# Editing a minibinder against caffeoyl-CoA O-methyltransferase

The starting design was a 73-residue minibinder that laid two helices against caffeoyl-CoA O-methyltransferase from Rhabditomorpha. Its first helix rested on the target's Thr59, Phe60, Ile64 and Lys67. Its second crossed a largely hydrophobic surface, from target Phe29 past Ala32 and Leu35 to Cys68. Every structure and outcome here was computed, with no binding measured in a lab.

Target sequence: MIGAPEVLSFGQNFIRSFHGKRVLDIGTFTGASALAWALAVPDDGEVYALDIDHTNYRTFGIPIISKCQKTFQKIKAVEAPALETLDKLIADGQAGTFDFAFIDADKENYSNYYDRVVTLLRSGGVVFLDNCLWGGRVTKPETRVDPASVAIHAANEKIFQDNRTHSALLNLGDGTHVAFKI

Starting binder: QDRRERFIEEIVEAARNFLKAVPKKSGDDGDDRRKMRRAIRFLIKMARELAEEMEEEEREEERDRRRRRRRRR

Backbone model:
Amino acid sequence: MIGAPEVLSFGQNFIRSFHGKRVLDIGTFTGASALAWALAVPDDGEVYALDIDHTNYRTFGIPIISKCQKTFQKIKAVEAPALETLDKLIADGQAGTFDFAFIDADKENYSNYYDRVVTLLRSGGVVFLDNCLWGGRVTKPETRVDPASVAIHAANEKIFQDNRTHSALLNLGDGTHVAFKI
Amino acid sequence: QDRRERFIEEIVEAARNFLKAVPKKSGDDGDDRRKMRRAIRFLIKMARELAEEMEEEEREEERDRRRRRRRRR
Repeated sequence: MIGAPEVLSFGQNFIRSFHGKRVLDIGTFTGASALAWALAVPDDGEVYALDIDHTNYRTFGIPIISKCQKTFQKIKAVEAPALETLDKLIADGQAGTFDFAFIDADKENYSNYYDRVVTLLRSGGVVFLDNCLWGGRVTKPETRVDPASVAIHAANEKIFQDNRTHSALLNLGDGTHVAFKI
Repeated sequence: QDRRERFIEEIVEAARNFLKAVPKKSGDDGDDRRKMRRAIRFLIKMARELAEEMEEEEREEERDRRRRRRRRR
């Protein structure tokens, strides 16, 4: 369970290096990842912070982040089922317009999030899926017994076989699956 | 005074107040509190980067004001 700050720092450096401007943050929780991306995008950049429940974000994240309005203005918080929001973005003609995405929400939907994200990413854009090793439980059939580990494994296999992306599952944090859209 | 230290102190105090509100009644309350504490540490780490950016922006604005004053002469 190492390097979650390292995952955020790594993602920030990707965003900075290819001058990413529009970001999807799927799973807001306290807002730490949304803040990380907001710090990495330029002044006119945007971070869509998606979560079905923004209680933790409102209670803890917003009081901290809002002390810097320049950064806070970049974060577009959407409190709804994330698949609903992603489908609306696609229906609104925003396919191929995002630069970076981070998936750290309900594990059972990782494959569903991934499909929407790949559609929304531009060519050369990248998605990070967090916690893709799940404490190592996904690596063996005998330890892959809970719904989350089963779903993460299925998502990893899907991404590995996906011809829309080039991917690598990195031993960073609790496993970071990185996929670059072709 | 260090504005960064004051900013971080405010964040730590907010974190303490927030943790007091986290329920202790669940059978997994130790795990839930550990998860929340970890998430708060990540947010504090990012807030330190935010504070550094705010300080750099102040220095840049001060330099720009000096340049504008020189050009107006």

Each round edited the binder and compared the result with the running best.

## Round 1: L43Q and L50F

Both edits fell in the second helix, where Leu43 touched target Ala32, Phe60 and Ile64, and Leu50 touched target Cys68 and Thr71. The pair underperformed in silico. No reliable pose emerged, though burying a polar glutamine or crowding in a ring could each have been costly.

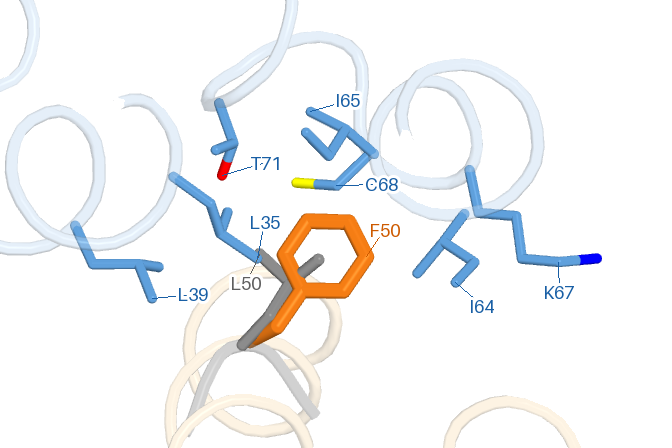
L50F beside target Leu35, Cys68 and Thr71, with the old side chain gray, the new one orange and target residues blue. Only one of the repeated predictions is pictured each time, with dashes for its possible hydrogen bonds; the text follows the consensus of the predictions, so the two can differ.

## Round 2: K35R and M46L

In the same helix, Lys35 lay against target Phe29, and Met46 against target Leu35 and Ala36. This variant outperformed the start in silico, and both edits stayed. Arg35 kept the old contact, while Leu46 also reached target Leu39. Leucine may fit that greasy patch more snugly, but neither edit was tested alone.

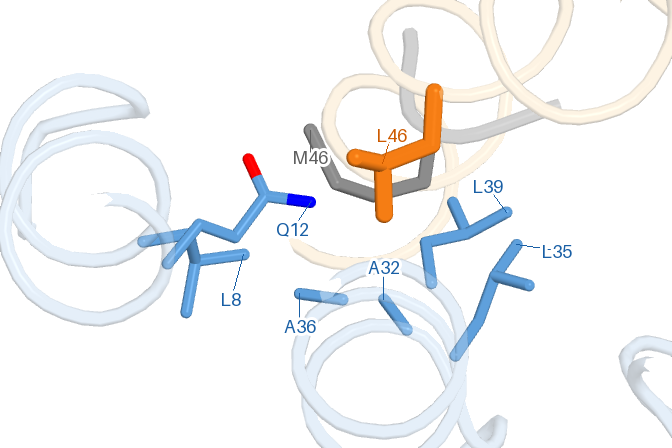
M46L among target Leu35, Ala36 and Leu39.

## Round 3: R38M, A39L, K45V and M54F

Along the second helix, Arg38 met target Ile2, Ala39 met target Phe29 and Thr30, Lys45 met target Pro5, and Met54 met target Lys67 and Cys68. In silico, the combination underperformed badly. Its placement was too uncertain for contacts to explain why.

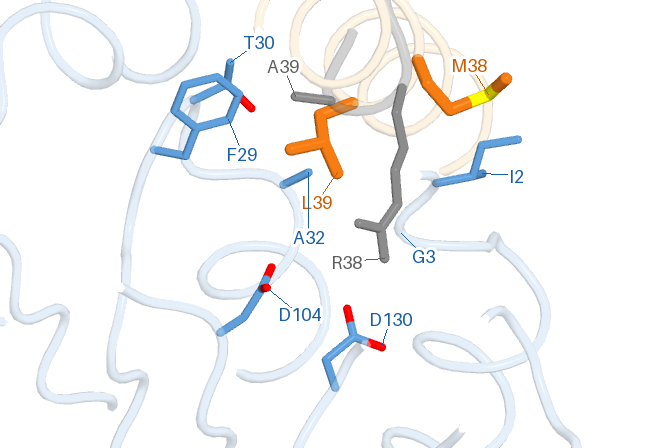
A39L and R38M with target Ile2, Phe29 and Thr30.

## Round 4: R38Y and L46I

Arg38 leaned on target Ile2, and Leu46 on target Leu35, Ala36 and Leu39. The edited design underperformed in silico and had no dependable pose. Isoleucine branches nearer the backbone than leucine and may have fitted poorly, though the tyrosine could equally have been responsible.

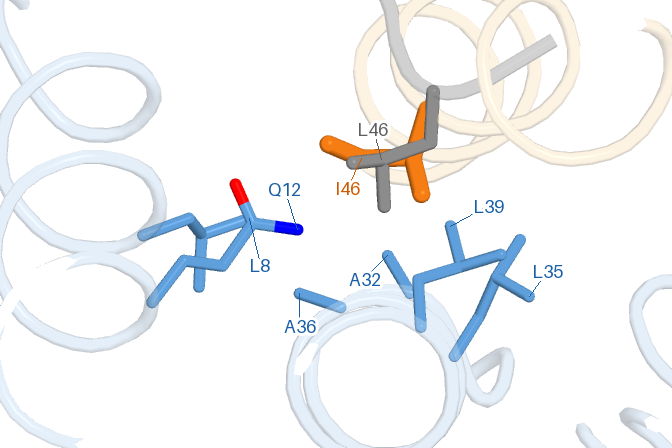
L46I near target Leu35, Ala36 and Leu39.

## Round 5: L43F

In the running best, Leu43 touched only target Ala32. With this single edit, the design outperformed in silico and became the running best. Phe43 spread across target Thr30, Gly31, Ala32, Leu35, Phe60, Gly61, Ile64 and Ile65. Glycines leave room for a neighbor, and the ring probably filled a hollow that leucine had left partly empty.

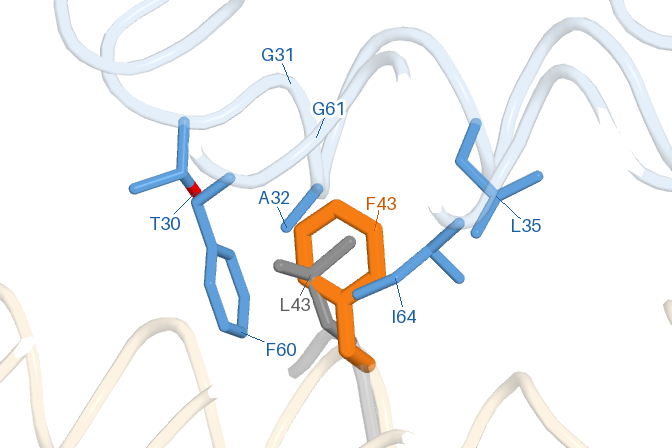
L43F amid target Gly31, Ala32, Phe60 and Ile64.

## Round 6: R35W and E60Q

Arg35 rested on target Phe29. Farther down the helix, Glu60 formed a salt bridge with target Lys70 but sat near the like-charged target Asp43. Together the edits underperformed in silico. Trp35 shifted to target Met1 and Ile2, and Gln60 held no lasting contact. Losing the Phe29 contact or the bridge may have outweighed any relief from repulsion.

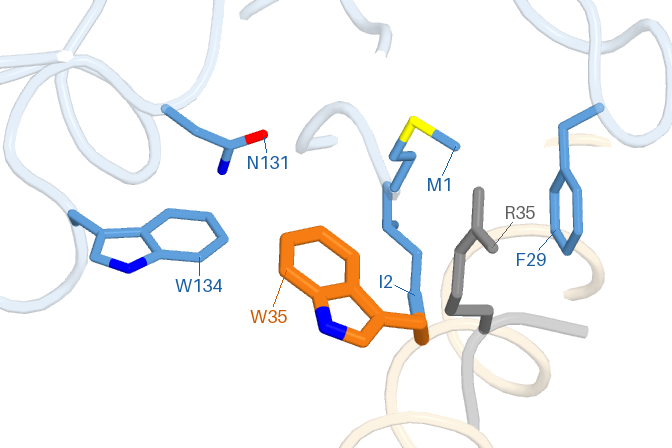
R35W with target Met1, Ile2 and Phe29.

## Round 7: A39E and F43W

Ala39 touched target Phe29 and Thr30, and Phe43 occupied the neighboring hollow. The pair outperformed the running best in silico and was carried forward. Trp43 kept the ring's contacts, Glu39 stayed against Phe29, and both hydrogen-bonded to target Thr30. Binder Arg35 also gained a salt bridge with target Asp104. These polar links may have helped, despite some lost first-helix contacts.

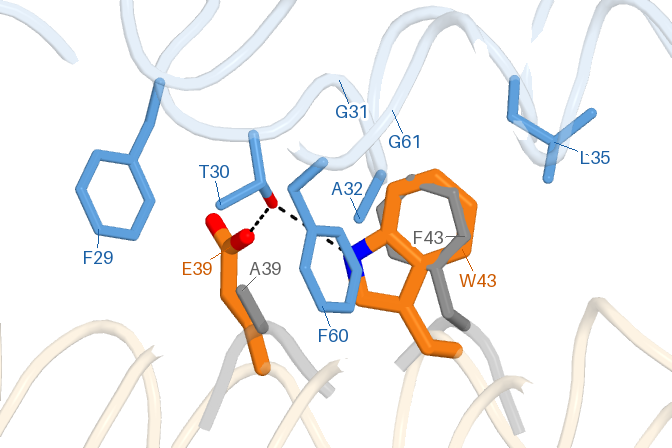
F43W and A39E around target Phe29, Thr30 and Phe60.

## Round 8: A14S and E56Q

Ala14, in the first helix, touched target Phe60, while Glu56, in the second, grazed target Lys70. The in silico result was essentially level, so neither edit was kept. Both new residues repeated the old contacts, suggesting that these spots tolerate modest changes.

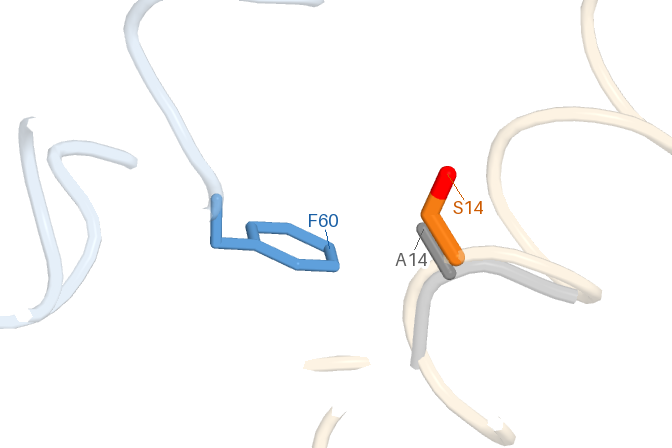
A14S next to target Phe60.

## Round 9: W43V, K45S, L46W and M54H

Trp43 filled the hollow, and Lys45 brushed target Pro5 and Ser9. Leu46 met target Ala32, Leu35 and Ala36, while Met54 met target Lys67 and Cys68. This set underperformed in silico. Val43 retained only target Ala32, Leu35 and Ile64, Ser45 lost touch, and His54 kept just Cys68. Trp46 added target Leu8 and Leu39, apparently without making up for the other changes.

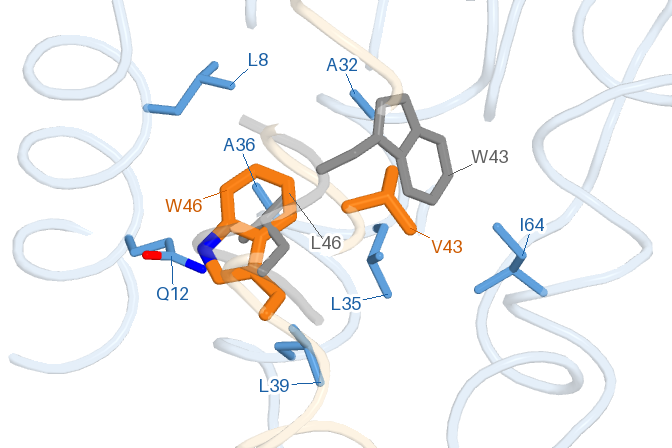
W43V and L46W with target Ala32, Leu35 and Ile64.

## Round 10: W43I

Trp43 spanned the hollow and hydrogen-bonded to target Thr30. Isoleucine roughly matched it in silico, and the running best kept tryptophan. Ile43 touched only target Ala32, Leu35 and Ile64, so a ring was evidently not essential. New packing by binder Phe18 on target Pro63 and Ile64 may have compensated, although other first-helix contacts disappeared.

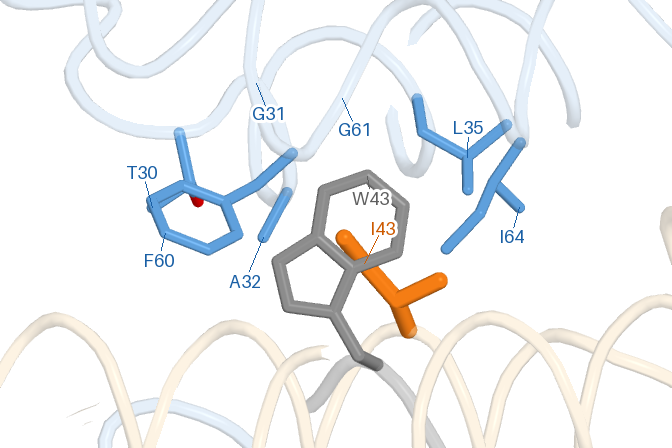
W43I facing target Ala32, Leu35 and Ile64.

## Round 11: A15V, F18Q, D29S and W43F

In the first helix, Ala15 touched target Phe60, and Phe18 touched target Phe29, Asn56 and Phe60. Asp29, in a loop, had no stable contact, and Trp43 sat in the hollow. The combination outperformed in silico, and all four edits were adopted.

Gln18 hydrogen-bonded to the backbone of target Phe60 while lying against Phe60 and Ile64. Phe43 covered most of the hollow, Val15 skimmed target Ile64, and Ser29 stayed clear. Elsewhere, binder Glu10 regained a salt bridge with target Lys67, and Arg38 bonded to the backbone of target Ile2. Such directional links may have settled the pose, but no single edit can take the credit.

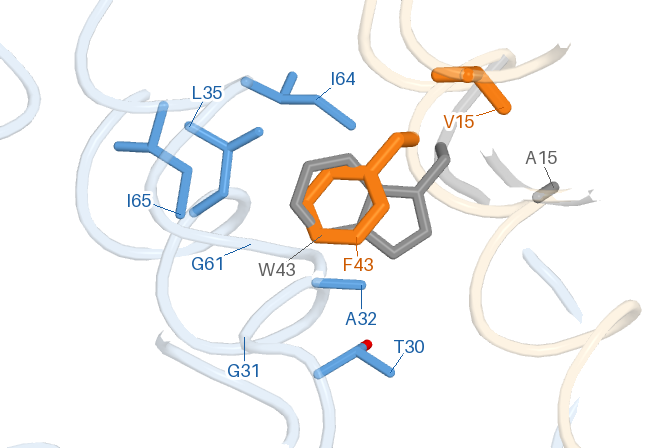
W43F and A15V with target Ala32, Leu35 and Ile64.

## Round 12: A14Y and E39V

Ala14 lightly touched target Ile64 and Lys67, and Glu39 lay on target Phe29. The variant underperformed in silico by a wide margin. Tyr14 met target Phe60, Val39 moved to target Pro5, and binder Gln18 lost its backbone bond. The binder seems to have shifted, perhaps because tyrosine needed more room than alanine or serine.

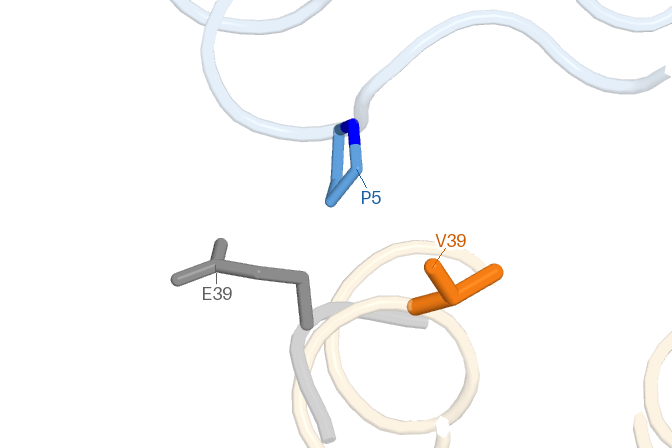
E39V near target Pro5, with the old binder overlaid on the new pose.

## Round 13: L50N

Leu50 nestled against target Leu35, Ile64 and Thr71. On its own, this edit underperformed severely in silico. Asn50 only skimmed target Leu39, Cys68 and Thr71, and binder Gln18 and Arg38 lost hydrogen bonds to the target backbone. A short polar amide probably could not replace leucine's hydrophobic anchoring.

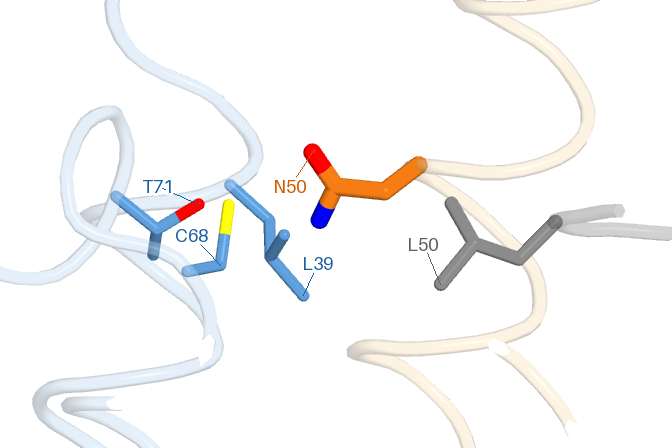
L50N near target Leu39, Cys68 and Thr71, with the old binder overlaid on the new pose.

## Round 14: R38A and E49Q

Arg38 hydrogen-bonded to the backbone of target Ile2 and Gly3. Glu49 touched target Leu39, hydrogen-bonded to target Gln12 and formed a salt bridge with target Arg16. Performance in silico hardly moved, and the running best stood. Ala38 lost contact, while Gln49 stayed on Leu39 and hydrogen-bonded to both polar partners. Neither Arg38's bonds nor Glu49's charge appeared indispensable.

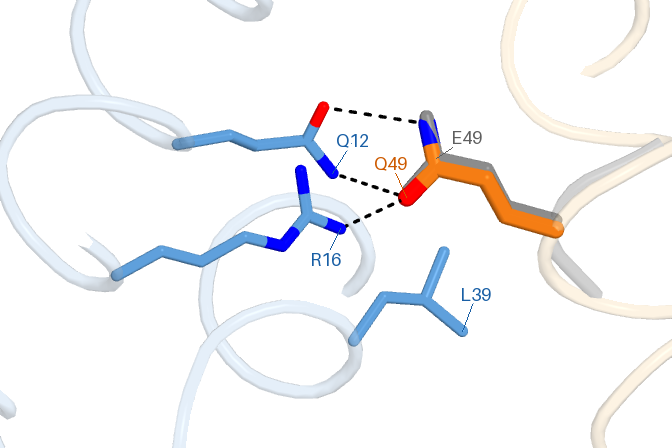
E49Q with target Gln12, Arg16 and Leu39.

## Round 15: F42R and M54I

Phe42 covered target Ile2, Ala4 and Pro5, and Met54 lay on target Lys67 and Cys68. These edits left the design underperforming heavily in silico. Ile54 kept methionine's partners, but Arg42 turned to target Leu8 and Ala32 and formed salt bridges with target Glu6 and Asp130. Those bridges may have been a poor trade for the ring's packing, though isoleucine could share the blame.

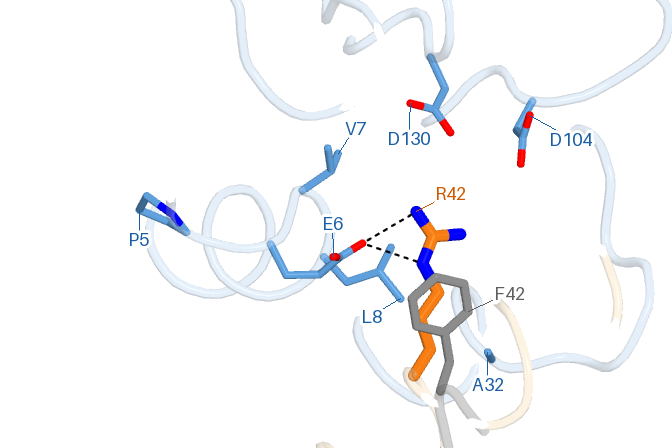
F42R with target Pro5, Glu6 and Asp130.

## What the predictions favor

The overall best came from round 11 and carried A15V, F18Q, D29S, K35R, A39E, L43F and M46L. It far outperformed the start in silico, with a confidently predicted interface.

Final binder: QDRRERFIEEIVEAVRNQLKAVPKKSGDSGDDRRRMRREIRFFIKLARELAEEMEEEEREEERDRRRRRRRRR

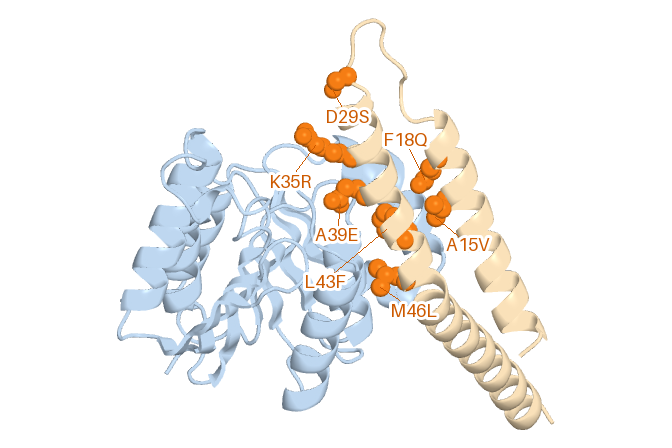
The final complex, with the target pale blue, the binder pale orange and side chains that differ from the start as orange spheres.

The predictions favor a hydrophobic stripe along the binder's second helix. Phe42 covers the target's N-terminal residues, position 43 enters the hollow around target Ala32, and leucines at 46 and 50 flank target Leu35. The clearest single-edit evidence supports phenylalanine over leucine at 43 and leucine over asparagine at 50, though isoleucine matched tryptophan at 43.

Around that stripe, the models favor polar partners: binder Gln18 at the backbone of target Phe60, a hydrogen-bonding residue at 49 for target Gln12 and Arg16, and glutamates near target Lys67 and Lys70. They argue against polar side chains within the stripe. More tentatively, since these edits came with others, they disfavor a bulky residue at 14, leucine or valine at 39, and replacing Leu46 or Met54.